Scientist: The target here is a phage tail assembly protein from Lentisphaerota, and its site poses a mixed problem. Most of it is helical surface where oily side chains (phenylalanine, methionine, isoleucine) sit among lysines, arginines, glutamates and aspartates. A binder has to cover the oil without stranding charge. What do we start from?

Target sequence: MAIMFDELVKTTVHIGIGKGKYIEVPMLTVEDFNTFKELQRNLAELNSASDTTELQRIDAIIEGRGKLAAMAAKVMPKELHENLKRMDYPTISMLVMVLCTGKDNSEDDDPEKKTALPSQLA

Starting binder, 70 residues: MKKESLAERMNRFLDRMEAKMEEGQKKGEPVVLTKEERKEFREIMEVIAKNAKSNLKLLDEVEKRRKKKQ

The predicted pose of the binder on its target:
């Protein structure tokens, strides 16, 4: 057996955790991506709708952030789960997106920044 | 000139991302989002987060005033 299946199909992603350290974690599934899509559509729709109250928008972003953190926790090490709970909505959303796509983390887009995406786990 | 809503921006991004994921699966290639695509997503999310942060401060203030029974 010269070739492992995961060498032919990307099934893991490298996540930067600060101080130049990276971890390798399993990717999220297509089913997870569908959940991610629905969550993001709903948040954007609630934020655009004129008949949504401010409390409804606040509750939705808090709940959405929590769901995204729980989704990331399915593949992220337990030692980082506290960090996931503290990530704000944009940061946790970018992390989940990376976990769904298996981003090729070359960071070609900005030679001045050598940190991983998300830029830092807080 | 038609102004695109935040929901329309997000839907367009998600549709594009889904299309790239489908194409990548068919070709057995990694999915790569461009710098522009990642920036667009971050911008949309930052607007949503900004609105939530402002609303959370207002909610906290309202709750404090209600507890004083004014």
């Amino acid at each position: 057996m010269a070739i492992m299946f995961d060498e032919l199909v990307k099934t893991t992603v490298h996540i930067g955790i600060g101080k130049g350290k990276y971890i390798e974690v399993p990717m999220l599934t297509v089913e997870d991506f569908n959940t991610f899509k629905e969550l993001q559509r709903n948040l954007a729709e609630l934020n655009s709708a004129s008949d949504t109250t401010e409390l409804q928008r606040i509750d939705a972003i808090i709940e959405g952030r929590g769901k995204l953190a729980a989704m990331a926790a399915k593949v992220m090490p337990k030692e980082l789960h506290e960090n996931l709970k503290r990530m704000d909505y944009p940061t946790i959303s970018m992390l989940v997106m990376v976990l769904c796509t298996g981003k090729d983390n070359s960071e070609d887009d900005d030679p001045e920044k050598k940190t991983a995406l998300p830029s830092q786990l807080a | 000139m038609k102004k695109e809503s935040l929901a329309e921006r997000m839907n367009r991004f998600l549709d594009r991302m889904e299309a790239k994921m489908e194409e990548g699966q068919k070709k057995g290639e990694p999915v790569v989002l461009t710098k522009e695509e990642r920036k667009e997503f971050r911008e949309i999310m930052e607007v949503i987060a900004k609105n939530a942060k402002s609303n959370l401060k207002l909610l906290d203030e309202v709750e404090k005033r209600r507890k004083k029974k004014q």

Colleague: A three-helix minibinder. Its helices 1 and 2 cover the target's Phe33, Phe36, Met94 and Met97, while helix 3 reaches toward Ile58. Bear in mind that both the complexes and the binding outcomes are computed from models; nothing here is measured.

Scientist: The first variant carries three mutations. p.Met10Leu is in helix 1, where Met10 touches the target's Gln40 and Ala44. p.Glu46Leu is in helix 2, where Glu46 lies against Pro90. p.Leu59Asn is in helix 3, where Leu59 meets Ile58. How does it fare?

Colleague: It scores below the starting design, which stays the current lead. Leu10 keeps Gln40 but loses Ala44, Leu46 still touches Pro90, and Asn59 shifts to Ile62. One plausible factor is the polar Asn59 beside isoleucines, but the three changes can't be separated.

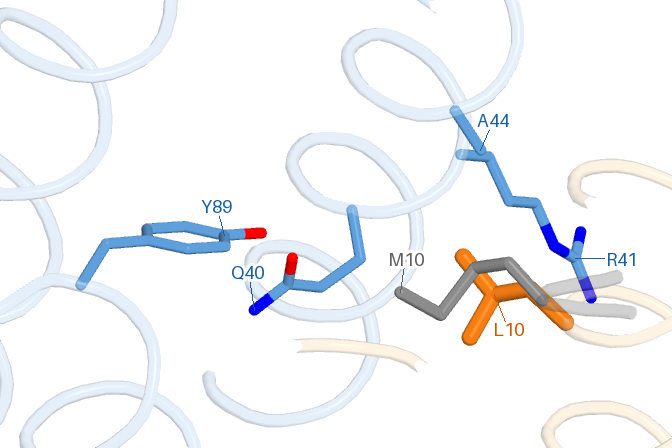
Close-up of p.Met10Leu with the target's Gln40, Arg41, Ala44 and Tyr89; the old side chain is gray, the new one orange and the target's residues blue. The close-ups each come from a single predicted structure, whose polar contacts are dashed; the text goes by what most predictions agree on, which may be fewer bonds.

Scientist: Now a single mutation in helix 1, p.Leu14Gln. Leu14 touches the target's Lys37, Gln40 and Arg41. Could a polar side chain suit those neighbors better?

Colleague: The prediction says no: the variant is expected to reduce affinity, and the current lead stands. The modeled binder settles in a different pose, with Gln14 near Ile62 instead. Perhaps the interface needs the oily contact Leu14 supplies, though a shifted pose makes any local explanation uncertain.

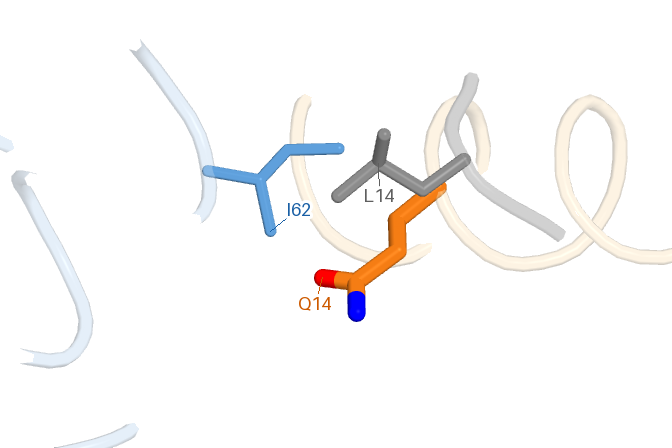
Close-up of p.Leu14Gln with the target's Ile62, the old binder laid onto the new pose.

Scientist: Next is p.Ala49Gln, in helix 2. Ala49 only touches the target's Pro90, and Asp88 is nearby. What does the longer, polar side chain do?

Colleague: It is predicted to boost binding, so this variant becomes the current lead. Gln49 keeps Pro90, hydrogen-bonds to Asp88 and also to the backbone of Tyr89. The likely reason is that a neutral polar side chain can satisfy polar groups that alanine leaves unanswered.

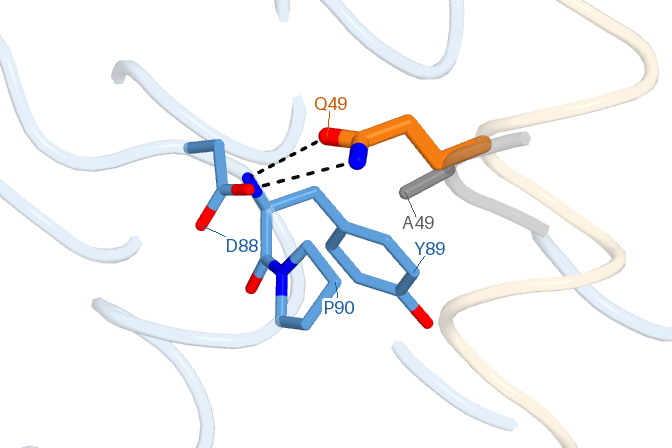
Close-up of p.Ala49Gln with the target's Asp88, Tyr89 and Pro90.

Scientist: Staying in helix 2, p.Met45Ala trims a large side chain that touches the target's Tyr89, Pro90, Ser93 and Met94. Is that bulk needed?

Colleague: Apparently not much. The variant scores level with the current lead, which is kept. Ala45 still reaches Tyr89 and Pro90 but gives up Ser93 and Met94. Small new contacts appear elsewhere, including binder Leu58 on Ile58, and may offset the loss.

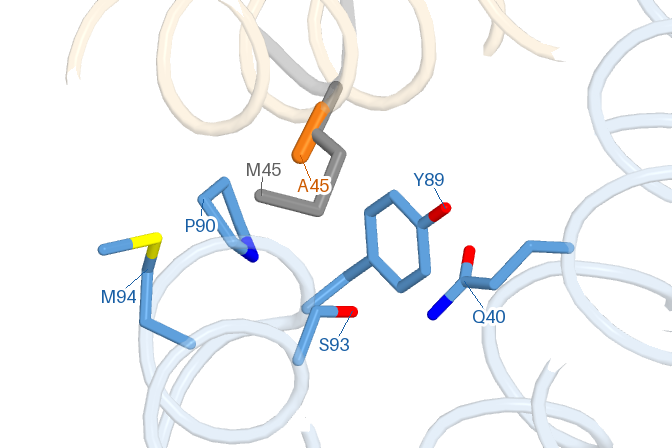
Close-up of p.Met45Ala with the target's Gln40, Tyr89, Pro90, Ser93 and Met94.

Scientist: And its neighbor, p.Glu46Gly? Glu46 rests on the target's Pro90 and has no charged partner.

Colleague: No real change in predicted binding, and the current lead remains. Gly46 has no lasting contact with the target, so Glu46's touch on Pro90 probably contributes little.

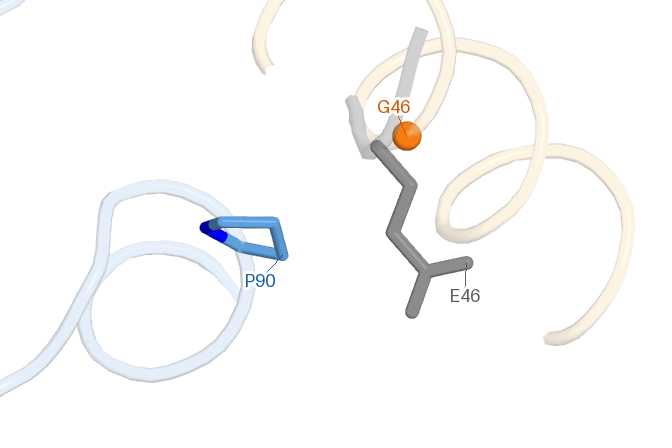
Close-up of p.Glu46Gly with the target's Pro90.

Scientist: Back to position 49, this time with p.Gln49Glu. The size is nearly the same, but there is now a negative charge where Gln49 bonds to the target's Asp88 and to the backbone of Tyr89.

Colleague: That variant is predicted to diminish binding, so Gln49 stays in the current lead. Glu49 still touches Asp88 and Pro90, but both hydrogen bonds are gone. Two negative charges now sit close together, and their repulsion is the likely cost.

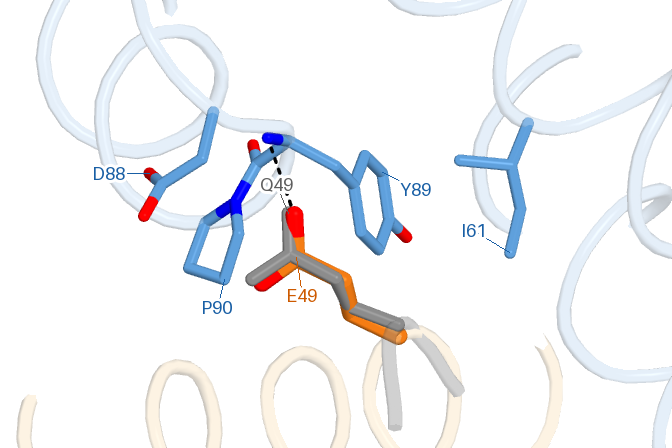
Close-up of p.Gln49Glu with the target's Ile61, Asp88, Tyr89 and Pro90.

Scientist: The next variant has three mutations: p.Phe13His in helix 1, p.Asn51Trp in helix 2 and p.Leu56Ile in helix 3. Phe13 grazes the target's Met97, Asn51 touches and hydrogen-bonds to Asn47, and Leu56 has no lasting contact. What happens?

Colleague: It scores far below the current lead, which is unchanged. The model cannot place this binder reliably, so there are no new contacts to interpret. The bulky Trp51 replacing a hydrogen-bonding Asn is a suspect, but nothing isolates it.

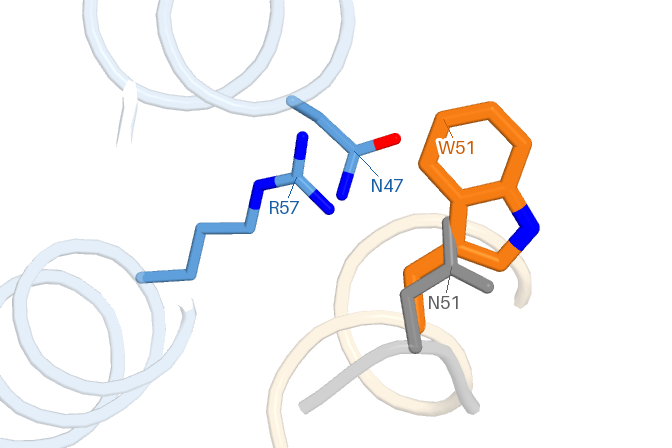
Close-up of p.Asn51Trp with the target's Asn47 and Arg57.

Scientist: Another trio: p.Ala7Arg, p.Ile48Leu and p.Leu56Phe. Ala7, in helix 1, touches the target's Ala44 and Glu45, and its backbone bonds to Ser48. Ile48, in helix 2, touches Ala44, Asn47, Ile61 and Tyr89. Leu56 again touches nothing steadily.

Colleague: Together they are predicted to destabilize the complex severely, and the current lead holds. Arg7 does form a salt bridge with Glu45, but the backbone bond to Ser48 disappears. Leu48 keeps Asn47 and Tyr89 while losing Ala44 and Ile61. That lost oily contact may matter, yet the blame can't be assigned to one mutation.

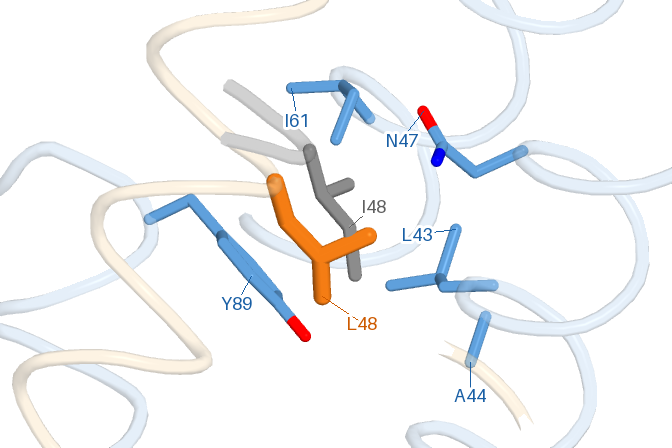
Close-up of p.Ile48Leu with the target's Leu43, Ala44, Asn47, Ile61 and Tyr89.

Scientist: Then p.Leu6His and p.Glu18Phe in helix 1, with p.Leu56Asn in helix 3. Leu6 touches the target's Asn47. Glu18 lies on Phe33 and makes a salt bridge with Lys37. Would an aromatic at 18 gain from Phe33?

Colleague: It gains contacts, but the variant as a whole is expected to reduce affinity strongly, and the current lead stays. Phe18 touches Val30, Phe33, Asn34 and Lys37, His6 moves to Ala44, and Asn56 hydrogen-bonds to Arg65 and the backbone of Arg86. One possible cost is Lys37 losing its charged partner.

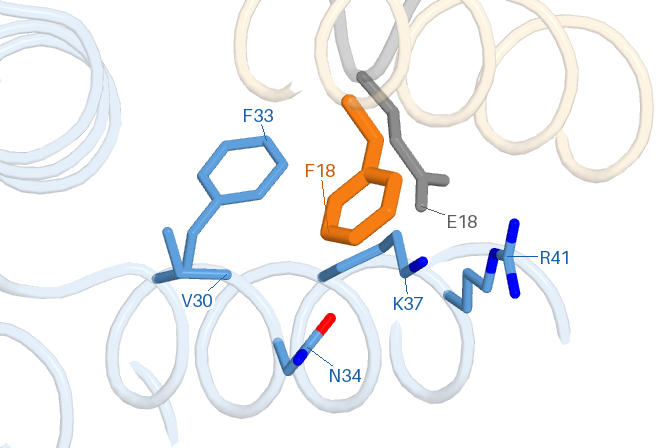
Close-up of p.Glu18Phe with the target's Val30, Phe33, Asn34, Lys37 and Arg41.

Scientist: What about p.Met17Leu in helix 1, p.Pro30Arg in the loop and p.Phe41Leu in helix 2? Met17 touches the target's Phe33 and Met97, Pro30 has no steady contact, and Phe41 spans Phe36, Gln40, Ser93, Met94 and Met97.

Colleague: The trio scores below the current lead, so none of it is carried forward. Leu41 reaches only Met94 and Met97. Leu17 keeps Phe33 and swaps Met97 for Thr101, while Arg30 hydrogen-bonds to the backbone of Lys10. The smaller side chain at 41 covers less oily surface, a probable contributor rather than a proven one.

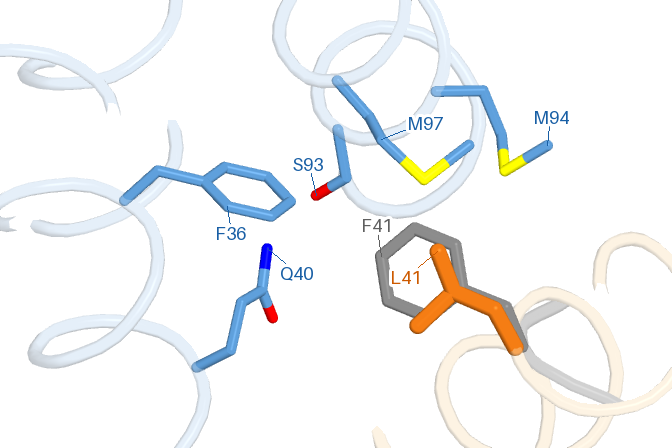
Close-up of p.Phe41Leu with the target's Phe36, Gln40, Ser93, Met94 and Met97.

Scientist: Next come p.Leu6Lys, p.Glu18Asp and p.Lys35Met. Leu6 touches the target's Asn47, Glu18 has Phe33 and its Lys37 salt bridge, and Lys35, in helix 2, lies by Asp109.

Colleague: This variant is predicted to diminish binding, and the current lead stands. Lys6 still touches Asn47, and its backbone bonds to Ser48. Asp18 makes salt bridges with Lys37 and Arg41 but, being shorter, no longer covers Phe33. Met35 leaves Asp109 without its positive neighbor. Either loss could contribute; the contacts don't settle it.

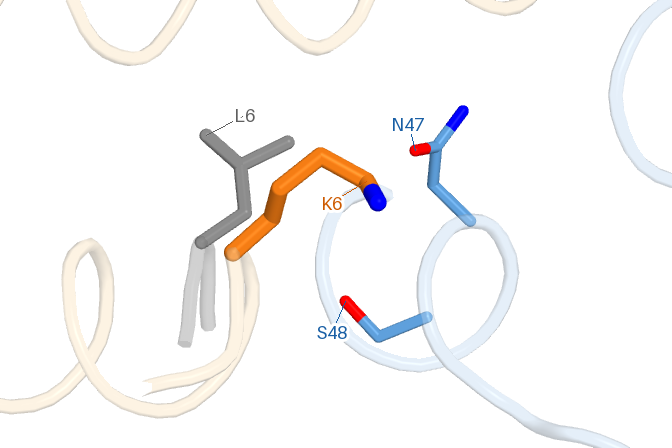
Close-up of p.Leu6Lys with the target's Asn47 and Ser48.

Scientist: Now p.Met17Val, p.Glu18Lys and p.Ile48Leu together. Met17 touches the target's Phe33 and Met97, Glu18 pairs with Lys37, and Ile48 touches Ala44, Asn47, Ile61 and Tyr89. Is reversing the charge at 18 tolerable?

Colleague: The combination is expected to reduce affinity, leaving the current lead in place. Lys18 hydrogen-bonds to Asn34 but sits near Lys37, where like charges should repel. Val17 holds both old contacts, and Leu48 trades Ile61 for Leu43. The charge clash is the clearest flaw, though not an isolated one.

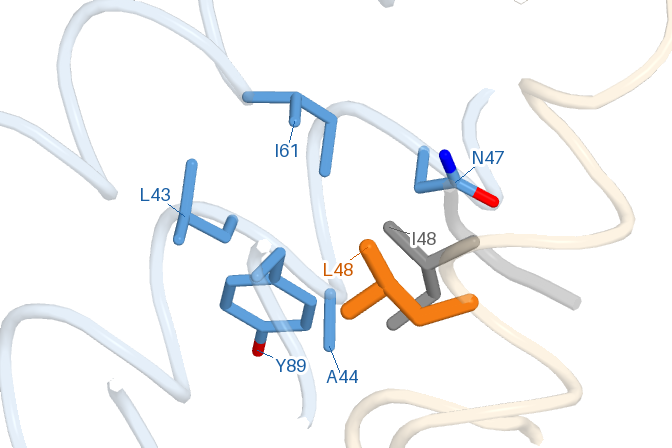
Close-up of p.Ile48Leu with the target's Leu43, Ala44, Asn47, Ile61 and Tyr89.

Scientist: Over to helix 3 and p.Leu59Tyr alone. In the current lead, Leu59 has no steady contact with the target. Can a larger aromatic find one?

Colleague: It does, and the variant is predicted to stabilize the complex, so it becomes the current lead. Tyr59 touches the target's Ile58 and Ile62 and hydrogen-bonds to Arg65. Tyrosine probably suits this spot because it offers both an aromatic ring and a polar group.

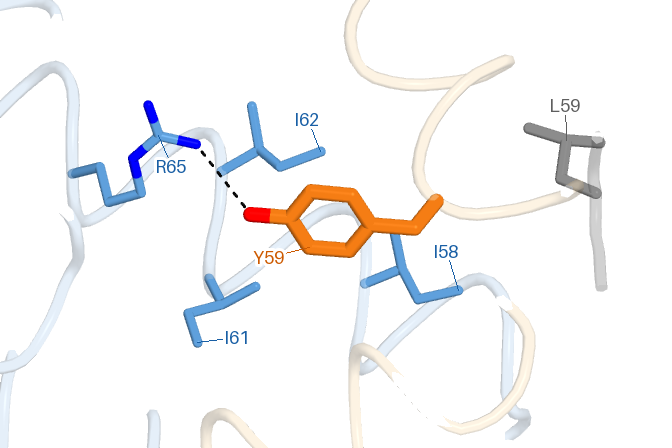
Close-up of p.Leu59Tyr with the target's Ile58, Ile61, Ile62 and Arg65, the old binder laid onto the new pose.

Scientist: Then p.Lys3Arg near the start of the chain, p.Ala7Arg again, and p.Val31Ala in the loop. Lys3 touches nothing steadily, Ala7 touches the target's Glu45 with a backbone bond to Ser48, and Val31 meets Thr101.

Colleague: This trio scores above the previous best and is now the current lead. Arg7 forms a salt bridge with Glu45, and this time the backbone bond to Ser48 survives. Ala31 gains a backbone-to-backbone hydrogen bond with Thr101, while Arg3 still makes no steady contact. Opposite charges at Arg7 and Glu45 likely help, but the credit is shared.

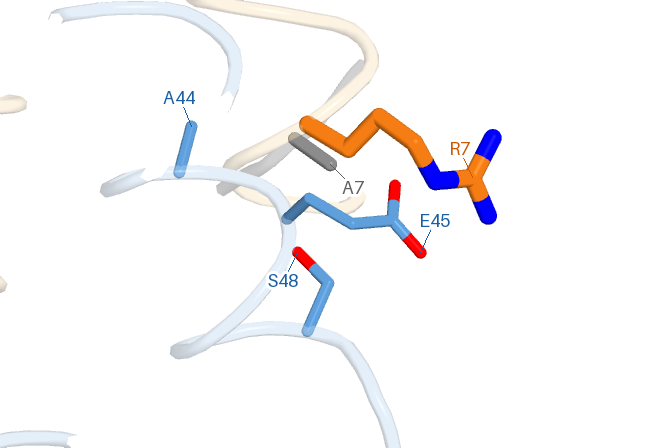
Close-up of p.Ala7Arg with the target's Ala44, Glu45 and Ser48.

Scientist: Helix 2 again, with p.Ala52Glu alone. Ala52 touches the target's Ile58 and Ile61, and Arg57 is close by. Does a salt bridge pay here?

Colleague: It forms, yet the variant scores far below the current lead, which is kept. Glu52 pairs with Arg57 while pressing against Ile58 and Ile61, and binder Arg38 loses its salt bridge with Asp109. Putting charge against isoleucines probably costs more than the new pair returns.

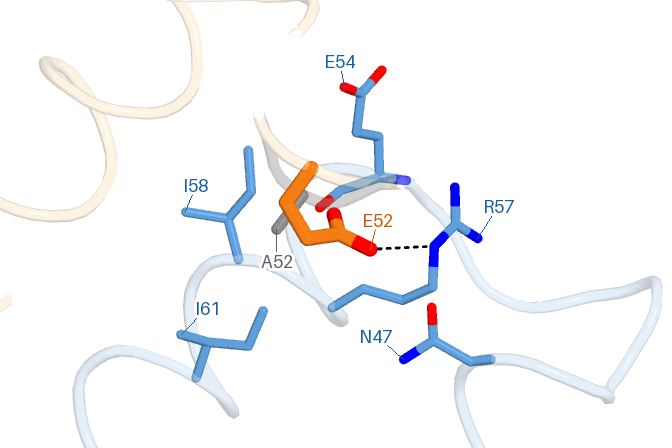
Close-up of p.Ala52Glu with the target's Asn47, Glu54, Arg57, Ile58 and Ile61.

Scientist: And p.Asn11Asp in helix 1 with p.Glu63Val and p.Arg66Trp in helix 3? Asn11 hydrogen-bonds to the target's Arg41. Binder Glu63 pairs with Arg65, and Arg66 pairs with the target's Asp59 and Glu63.

Colleague: Predicted binding is about the same, so the current lead stays. Asp11 forms a salt bridge with Arg41, Val63 touches Ile62, and Trp66 hydrogen-bonds to Asp59. Against that, the helix 3 salt bridges go, as does Tyr59's bond to Arg65. Gains and losses may simply cancel.

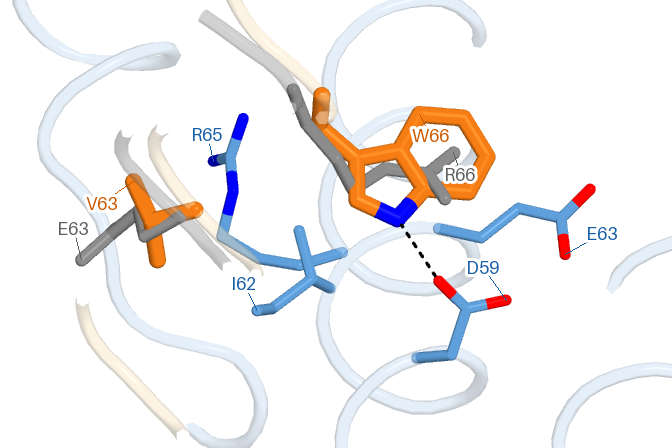
Close-up of p.Arg66Trp and p.Glu63Val with the target's Asp59, Ile62, Glu63 and Arg65.

Scientist: So which design finishes on top?

Colleague: The one with Arg3, Arg7, Ala31, Gln49 and Tyr59. It scores far above the starting design, and its modeled interface is confident.

Final design: MKRESLRERMNRFLDRMEAKMEEGQKKGEPAVLTKEERKEFREIMEVIQKNAKSNLKLYDEVEKRRKKKQ

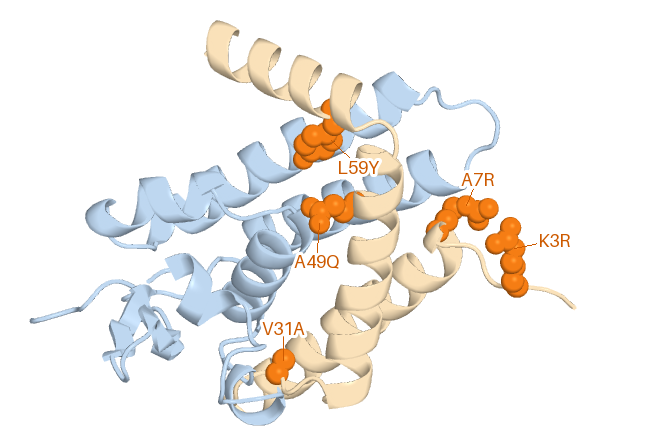
The whole final complex, target pale blue and binder pale orange, with the side chains that differ from the start as orange spheres.

Scientist: What, then, does this target want from a binder?

Colleague: The predictions favor an oily core with matched polar contacts around it. Leu14 should stay oily. Met17 and Phe41 cover Phe33, Phe36, Met94 and Met97, and smaller replacements appear only in weaker combinations. Ile48 likewise looks worth keeping, with the same doubt. Position 52 wants something small and uncharged against Ile58 and Ile61.

Scientist: And the polar positions?

Colleague: Position 49 has the clearest evidence: neutral, hydrogen-bonding Gln beats both Ala and Glu beside Asp88. Position 59 favors Tyr, which joins the isoleucines and Arg65. Glu18 suits Lys37, since Phe, Asp and Lys all appear in losing groups, though never alone. Arg7 matches Glu45 but has been in both a winning and a losing group, so its own value is open. Positions 45 and 46 tolerate trimming to Ala and Gly. Above all, avoid like charges face to face, and don't bury a charge against isoleucine just to win one salt bridge.